How does a small protein take hold of a β-strand edge that is both greasy and charged? The target here, a DUF4279 domain-containing protein from Bacillaceae, offers a strand in which hydrophobic and acidic side chains alternate, with aromatic helix residues nearby. A partner has to satisfy the backbone while accommodating both kinds of chemistry.

The target sequence: MIIFFMNQFKSILELNNIEERNMDHTSVMTYFEIKGDNFPIEYVTKLLEINPTNSYIKGEEIITTRKRKIIPIKRRYRTYTSWKLSTNYIETLDANKQAKEIIGSLLSKVNELIAIKRIYECEFVLMQVPIIENGCCSGIWYDQDVINFCSKIEASIEIDLFANPYESDWDLDD

The starting design, a 66-residue minibinder: MRIRIAIEFADGRITIRVLREGRVFAVRAPLGDDLDDVFERAARKIRDGEPDDDDFDERRFDHPPL

Backbone model:
Amino acid sequence: MIIFFMNQFKSILELNNIEERNMDHTSVMTYFEIKGDNFPIEYVTKLLEINPTNSYIKGEEIITTRKRKIIPIKRRYRTYTSWKLSTNYIETLDANKQAKEIIGSLLSKVNELIAIKRIYECEFVLMQVPIIENGCCSGIWYDQDVINFCSKIEASIEIDLFANPYESDWDLDD
Amino acid sequence: MRIRIAIEFADGRITIRVLREGRVFAVRAPLGDDLDDVFERAARKIRDGEPDDDDFDERRFDHPPL
């Protein structure tokens, strides 16, 4: 069990971690990603028997949904092919539970995942994106099941951690 | 504030890379080592240590800003 970054994170941020009540604003988004140059998304979906929540192919244009018409939009393109199984942002202090939920359907698919990686030279990522509000966090840790699974298929575990007082309407661009 | 962390499992080793405020920190160990000790070393290095002359692959960190 690994709870290493929250203690250092609190110290680095100089935040008071007085968390004894229901803190509803800190959120986490988690996904498992298969990333590569040119793997067949439909074949991967069939082999795993899991529909991705999002996928795209290298070279596809990134479509912006922003409605502000005066701002010029620069054309952007995907630099890799991606197959993702993702949550939404969910208000939680338990990142490990969310990681286990994402990998739950994949635990029986280790041989298929290893074969995909070998054939297509793909990379695997378990990504977590925590958005910490008001210093309210319970720590980020992974139990042995998560570590063993990721080690077995050589998936990186990656964290893109944001910490702020979140006070504005945020307009997400893609 | 943003902190990016990558934990990689390859070639019988674990590698932890951290990108914080433009500085990269790296810790490496054999997979047989006590992982709690490995992650604690990484945390101390981020807090107190000198940055490493390592690269950090930012390609997967394409999430929107807050």
């Amino acid at each position: 069990m690994i709870i290493f970054f929250m203690n250092q994170f609190k110290s680095i941020l100089e935040l008071n971690n007085i968390e004894e009540r229901n803190m509803d604003h800190t959120s986490v988004m988690t996904y498992f990603e298969i990333k590569g140059d040119n793997f067949p998304i439909e074949y991967v979906t069939k082999l795993l028997e899991i529909n991705p929540t999002n996928s795209y192919i290298k070279g596809e244009e990134i479509i912006t949904t922003r409605k502000r018409k005066i701002i010029p939009i620069k054309r952007r393109y995907r630099t890799y092919t991606s197959w993702k199984l993702s949550t939404n942002y969910i208000e939680t202090l338990d990142a490990n539970k969310q990681a286990k939920e994402i990998i739950g359907s994949l635990l029986s698919k280790v041989n298929e995942l290893i074969a995909i990686k070998r054939i297509y030279e793909c990379e695997f990522v378990l990504m977590q994106v925590p958005i910490i509000e008001n210093g309210c966090c319970s720590g980020i840790w992974y139990d042995q099941d998560v570590i063993n699974f990721c080690s077995k298929i050589e998936a990186s575990i990656e964290i893109d951690l944001f910490a702020n007082p979140y006070e504005s309407d945020w307009d997400l661009d893609d | 504030m943003r902190i990016r962390i990558a934990i990689e499992f390859a070639d019988g080793r674990i590698t932890i890379r951290v990108l914080r405020e433009g500085r990269v920190f790296a810790v490496r160990a054999p997979l047989g080592d006590d992982l709690d000790d490995v992650f604690e070393r990484a945390a101390r290095k981020i807090r107190d240590g000198e940055p490493d002359d390592d690269d950090f692959d930012e390609r997967r960190f394409d999430h929107p800003p807050l």

The binder's first strand pairs with the target's backbone at Ile157, Ile159, Leu161 and Ala163. Its helix lies against the target's N-terminal region, and its tail drapes over the target's sheet. Every structure and binding effect described here is computed, and none is measured. Each candidate is built on, and compared with, the best design so far, called the reference.

Does R4Y/R60S help or hurt? Arg4, on the binder's first strand, rests on target Asp160, while the tail's Arg60 forms salt bridges with target Glu123 and Glu158.

Prediction: Neither. Ser60 makes no lasting contact, but Tyr4 hydrogen-bonds to target Glu158 and spreads over Met127, Ile159 and Asp160. The gain may offset the loss. The starting design remains the reference.

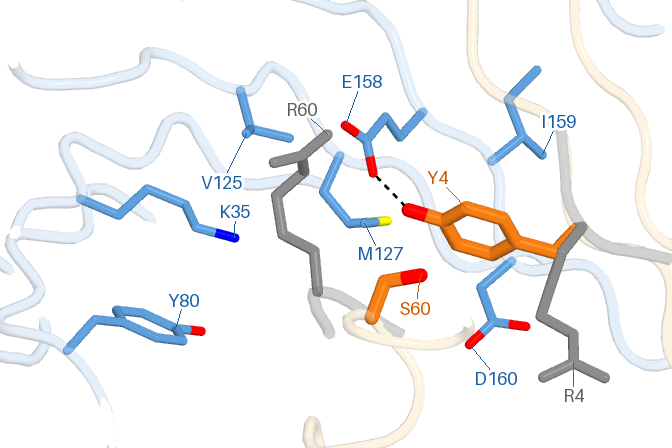
R4Y/R60S, with old side chains in gray, new ones in orange and target residues, including Lys35, Met127, Glu158 and Asp160, in blue. The close-ups each come from a single predicted structure, whose polar contacts are dashed; the discussion ignores those that don't recur across predictions.

If R4A were built, would it beat the reference? This time the arginine lying on target Asp160 is replaced alone.

Prediction: Probably not; it would fall short. Ala4 only grazes target Ile159 and Asp160, and binder Arg60 loses its salt bridge to target Glu123. A methyl group is probably too small to cover this part of the sheet.

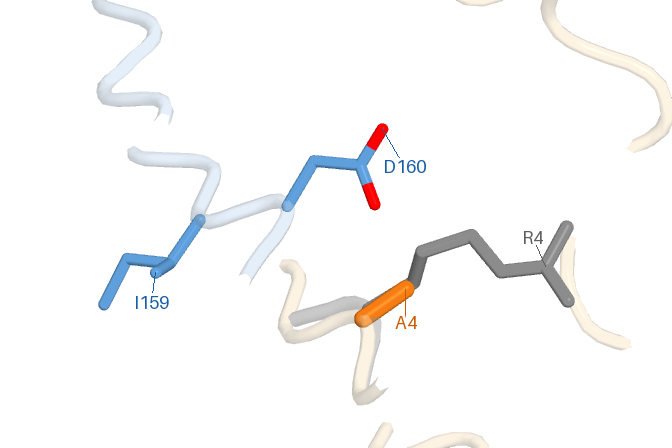
R4A beside target Ile159 and Asp160.

How does D62E alter the interaction? Asp62, in the binder's tail, only brushes target Tyr56 and Tyr80.

Prediction: It leaves it essentially unaltered. Glu62 makes similarly faint contact with target Arg78 and Thr79, so lengthening this peripheral acid seems to matter little. Asp62 stays.

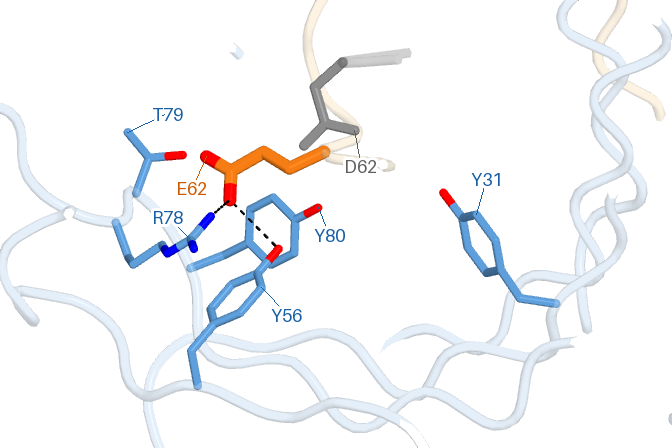
D62E near target Tyr56, Arg78, Thr79 and Tyr80.

Does H63K help or hurt? The tail's His63 hydrogen-bonds to target Tyr31 and Asp160 and sits against Met127 and Val129.

Prediction: It hurts. Lys63 leans on target Trp170 instead, and the binder shifts. A flexible amine apparently cannot stand in for a compact ring that both packs and hydrogen-bonds.

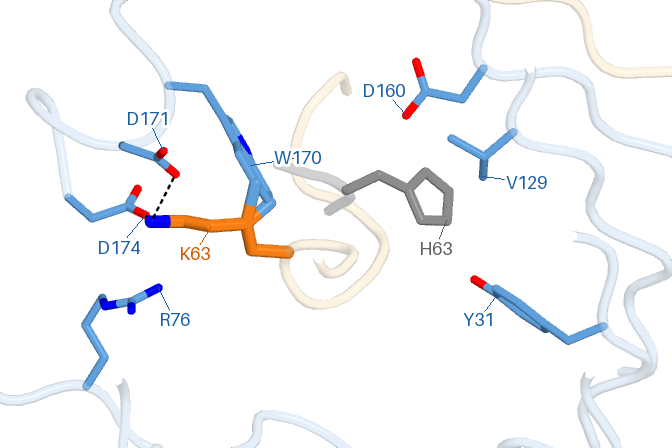
H63K with target Tyr31, Val129, Asp160 and Trp170.

Would an A6L/P64I variant bind better than the reference? The binder's Ala6 touches target Glu158 from the first strand, and Pro64 in the tail skims target Phe162 and Trp170.

Prediction: Most likely, yes, and it becomes the reference. Leu6 still meets target Glu158, while Ile64 has no steady partner. The pose adjusts, and binder Asp36 gains a hydrogen bond to the backbone of target Met1. Leucine suits a strand better than alanine, and removing proline frees the tail, but the credit cannot be divided.

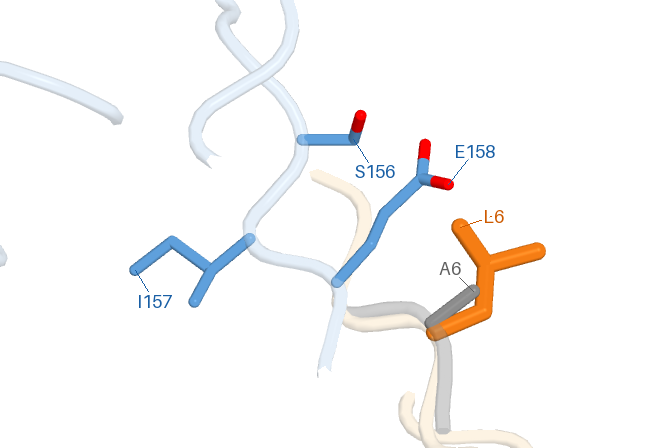
A6L beside target Ser156, Ile157 and Glu158.

What does A43P/I46T do to the interaction? Both sit in the binder's helix, where Ala43 lightly touches target Ile3 and Phe4, and Ile46 rests on target Phe5.

Prediction: It greatly diminishes it. Neither new residue holds a contact, the binder moves, and its Phe39 leaves target Ile2. Proline probably disrupts the helix, while threonine offers less hydrophobic surface.

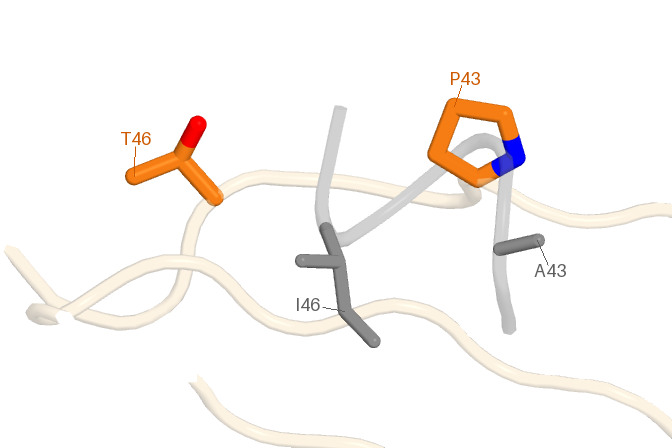
A43P/I46T, with the old binder laid onto the new pose and no target residue close enough to draw.

Does I46V help or hurt? It trims one carbon from the helix residue that meets target Phe5.

Prediction: It hurts. Val46 loses that contact, the pose shifts, and binder Asp36 gives up its hydrogen bond. Isoleucine's extra reach appears to help seat the helix.

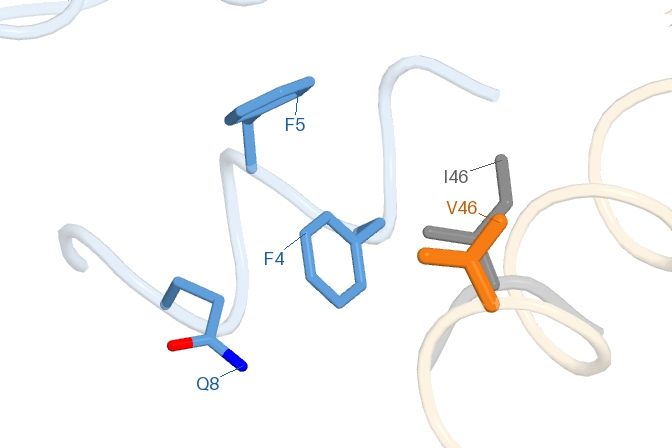
I46V near target Phe4, Phe5 and Gln8.

Assuming F9Y/I64L were made, would it outdo the reference? Phe9, on the binder's first strand, nestles among target Ile147, Cys150, Ser151 and Ile157. Ile64 has no steady contact.

Prediction: Probably not; it would fall far short. No reliable binding arrangement emerges, so there are no new contacts to interpret. Burying a hydroxyl in a mostly hydrophobic pocket is a plausible cause, though the tail changes too.

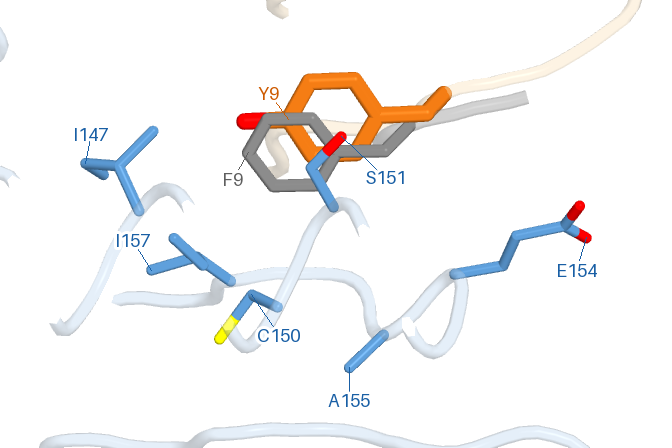
F9Y with target Ile147, Cys150, Ser151 and Ile157.

How does H63F change the interaction? In the current reference, the binder's His63 hydrogen-bonds to target Tyr31.

Prediction: It weakens it sharply. Phe63 barely reaches target Glu158, the pose shifts, and binder Arg60 loses its salt bridge to that residue. Taken with the lysine result, this suggests that the site needs ring shape and polarity together.

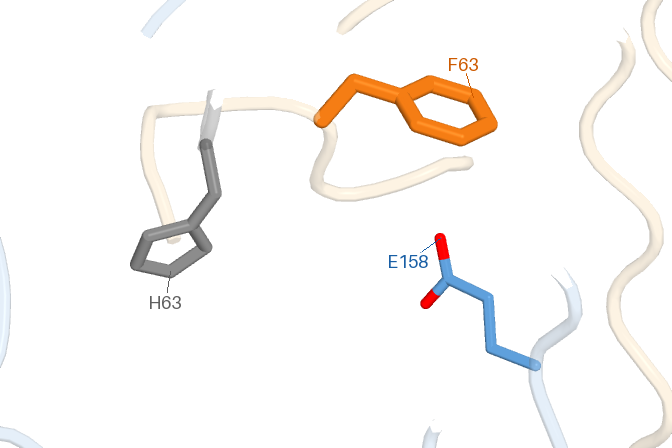
H63F near target Glu158, with the old binder laid onto the new pose.

Does E40D/F61A help or hurt? Glu40 in the binder's helix just grazes target Ile2, while the tail's Phe61 covers target Met127, Glu158 and Asp160.

Prediction: It hurts. Asp40 has no stable contact, and Ala61 only brushes target Tyr31 and Tyr80. The binder moves and its salt bridges rearrange. Losing the aromatic cover is the likelier cause, although aspartate is also a poorer helix former.

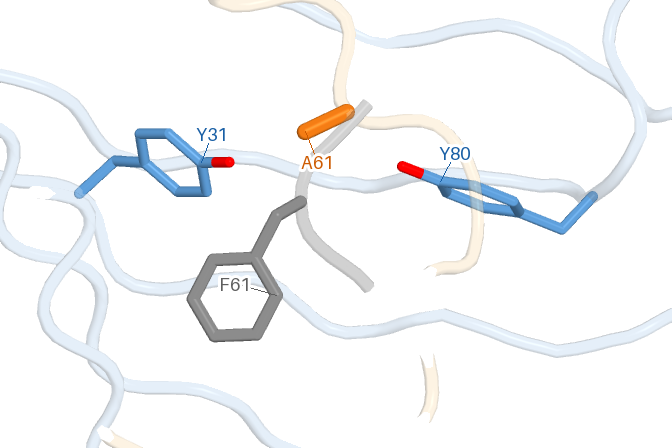
F61A near target Tyr31 and Tyr80, with the old binder laid onto the new pose.

Would R4W/D11K beat the reference? The binder's Arg4 lies on target Asp160, and Asp11, in the loop after the first strand, is in faint contact with target Glu154.

Prediction: Probably not; it would trail badly. Trp4 keeps the contact with target Asp160 and hydrogen-bonds to Glu158, while Lys11 remains peripheral. Binder Arg60 loses its links to target Glu123 and Ser156. The indole may crowd the tail, or lysine may unsettle the loop.

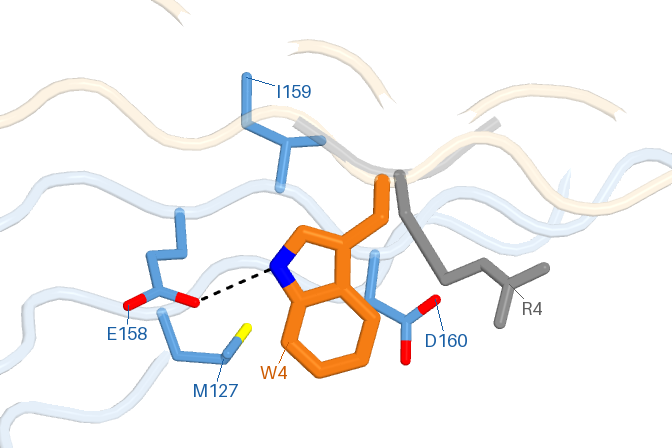
R4W with target Met127, Glu158, Ile159 and Asp160.

What effect does I3F have on the interaction? The binder's Ile3 touches target Phe9 and pairs through its backbone with target Leu161.

Prediction: It is much diminished. Phe3 keeps both contacts and adds packing against target Ile12 and Leu161, yet the pose shifts and the tail loses contacts with target Glu158 and Asp160. The ring may act as a wedge: more local contact need not mean a better overall fit.

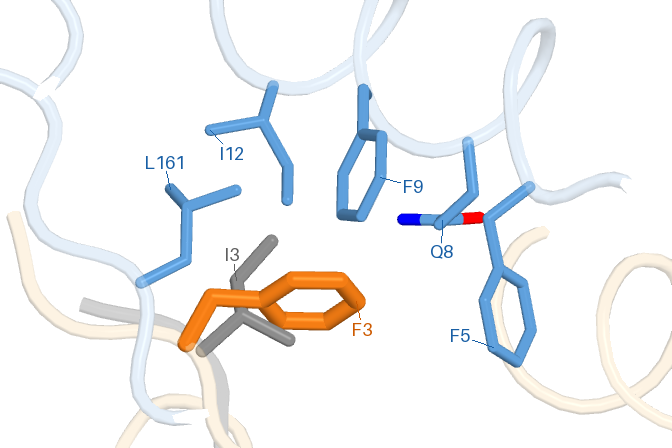
I3F among target Phe5, Gln8, Phe9, Ile12 and Leu161.

Does L66Q help or hurt? Leu66, the binder's last residue, makes only glancing contact with target Tyr89.

Prediction: It helps, and Gln66 is carried forward. It has no steady target partner, so contacts do not explain the gain. A polar side chain may simply suit an exposed chain end.

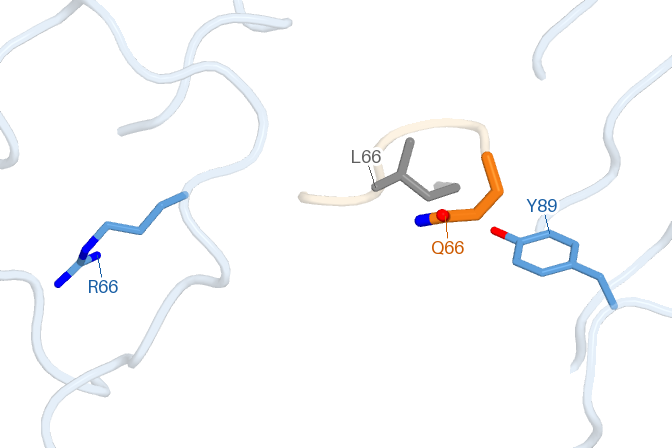
L66Q near target Arg66 and Tyr89.

If R4M/I64G were built, would it bind better than the reference? The binder's Arg4 still rests on target Asp160, and Ile64 now skims target Trp170 and Asp171.

Prediction: Probably not; they would be even, so the reference stands. Met4 lightly touches target Ile159 and Asp160, and Gly64 holds no contact. With the earlier tyrosine, this hints that position 4 can do without a charge if the side chain has enough length.

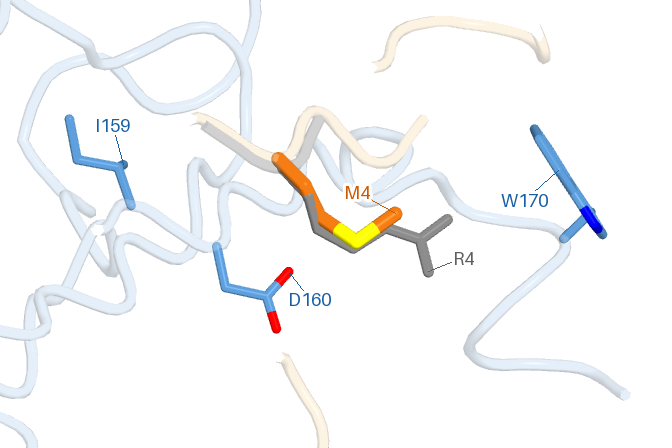
R4M with target Ile159, Asp160 and Trp170.

How does E8Q/A10K alter the interaction? On the binder's first strand, Glu8 brushes target Ser156 and Ala10 brushes target Glu154.

Prediction: It enhances it, and the pair joins the reference. Both new side chains remain marginal contacts, but binder Asp11 gains a backbone hydrogen bond with target Glu154, despite their like charges. Removing an acid and adding a base plausibly suits this acidic edge, though neither substitution is tested alone.

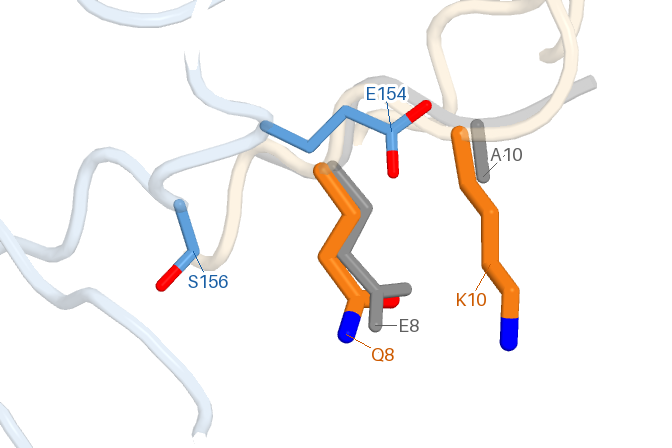
E8Q/A10K beside target Glu154 and Ser156.

Does D36F/R60L help or hurt? Asp36 in the binder's helix touches target Met1. Arg60 in the tail bridges target Glu123 and Glu158 and hydrogen-bonds to Ser156.

Prediction: It hurts badly. Phe36 only grazes target Ile3, Leu60 only grazes target Tyr80, and the binder moves. Leucine cannot replace the salt bridges, but serine was tolerated here alongside Tyr4, so their loss may not be the whole explanation.

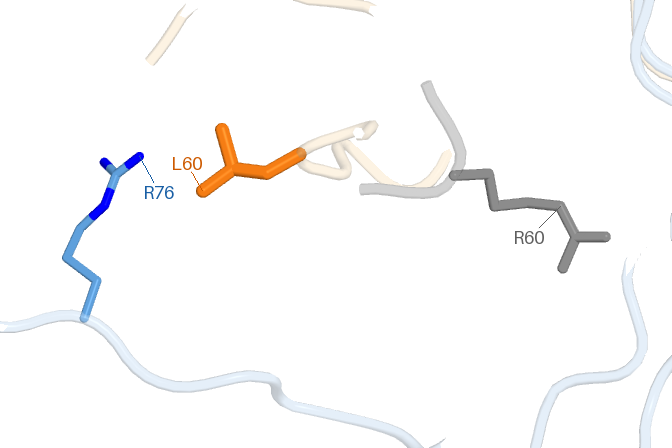
R60L near target Arg76, with the old binder laid onto the new pose.

Would an L6M/F9Q variant surpass the reference? The binder's Leu6 lies on target Glu158, and its Phe9 fills the pocket of target Ile147, Cys150, Ser151 and Ile157.

Prediction: Probably not; it would fall well behind. The binder adopts a different pose, with Met6 on target Asp160 and Gln9 pairing with the backbone of target Ile157, suggesting a slipped strand register. Both polar replacements for Phe9 fare poorly, though each comes with a second substitution.

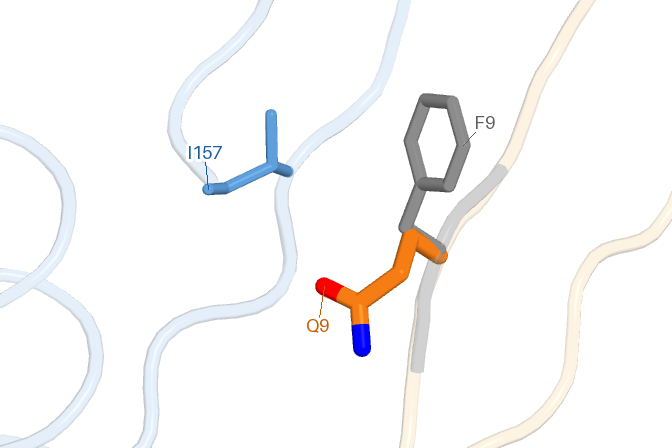
F9Q beside target Ile157, with the old binder laid onto the new pose.

What does R2D do to the interaction? Arg2, near the start of the binder's first strand, forms a salt bridge with target Asp160 and lies against Phe162 and Tyr166.

Prediction: It diminishes it. The binder docks differently, leaving Asp2 in loose contact around target Ala163, Pro165 and Asp169. Reversing the charge likely turns attraction into repulsion, and the shorter side chain gives up the aromatic packing.

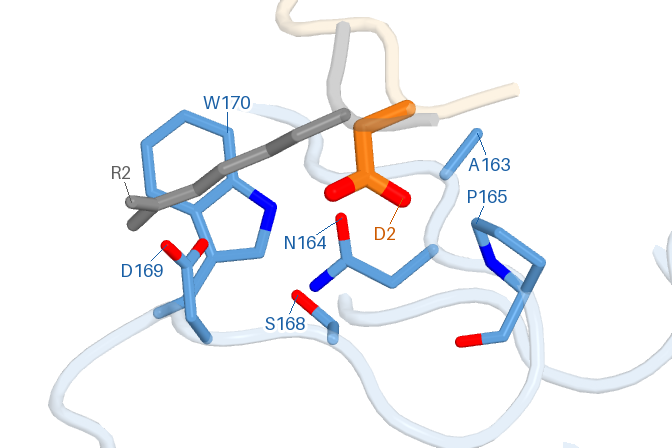
R2D near target Ala163, Pro165 and Asp169, with the old binder laid onto the new pose.

Does I5Y help or hurt? The binder's Ile5 pairs with the backbone of target Ile159 and tucks against that residue, Phe4 and Phe5.

Prediction: It hurts considerably. Tyr5 preserves the pairing but loses target Phe4, the pose shifts, and binder Asp11 loses its hydrogen bond to target Glu154. As at position 3, an aromatic ring seems too bulky for the space.

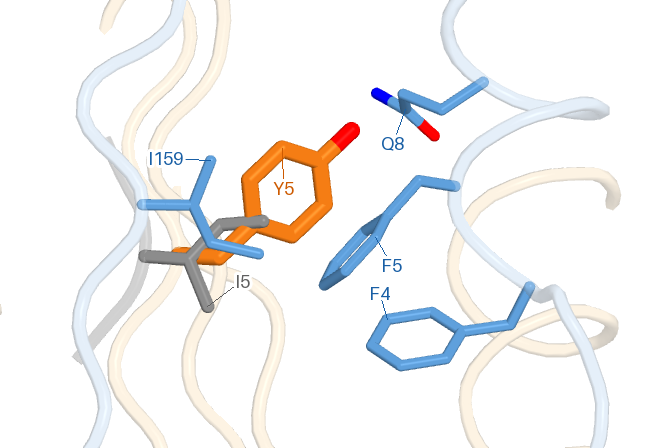
I5Y among target Phe4, Phe5, Gln8 and Ile159.

The best design overall carries A6L/E8Q/A10K/P64I/L66Q. It is predicted to bind far better than the starting design, with a confidently modelled interface.

Its sequence: MRIRILIQFKDGRITIRVLREGRVFAVRAPLGDDLDDVFERAARKIRDGEPDDDDFDERRFDHIPQ

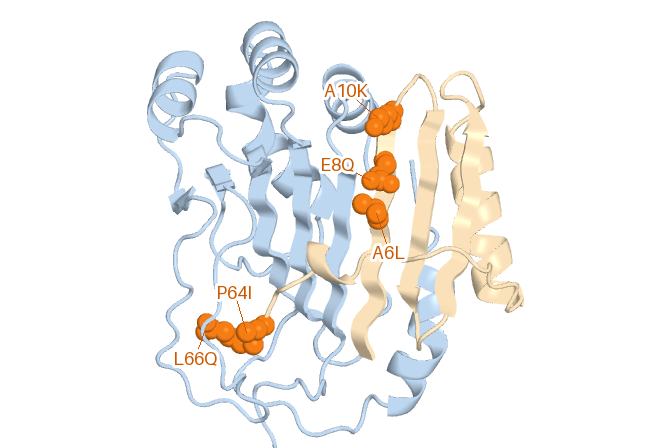
The final complex, with the target in pale blue, the binder in pale orange and side chains that differ from the start as orange spheres.

So what does this target want? The predictions favor a binder strand paired along target Ile157 to Ala163, with isoleucines at binder positions 3 and 5 and Phe9 in the pocket by target Ile147 and Cys150. On the acidic face they favor Arg2 against target Asp160 and a long side chain at position 4. In the helix, Ile46 is preferred to smaller residues. In the tail, the favored arrangement has His63 hydrogen-bonding to target Tyr31, Phe61 covering target Met127, and Arg60 reaching target Glu123 and Glu158.

The predicted gains come from the margins: Leu6 together with Ile64, the more positive Gln8 and Lys10 pair near target Glu154, and a polar last residue. The predictions argue against aromatic rings at binder positions 3 and 5, an acid at 2, alanine at 4, and lysine or phenylalanine at 63. Less directly, they also disfavor polar groups at 9 and a proline in the helix.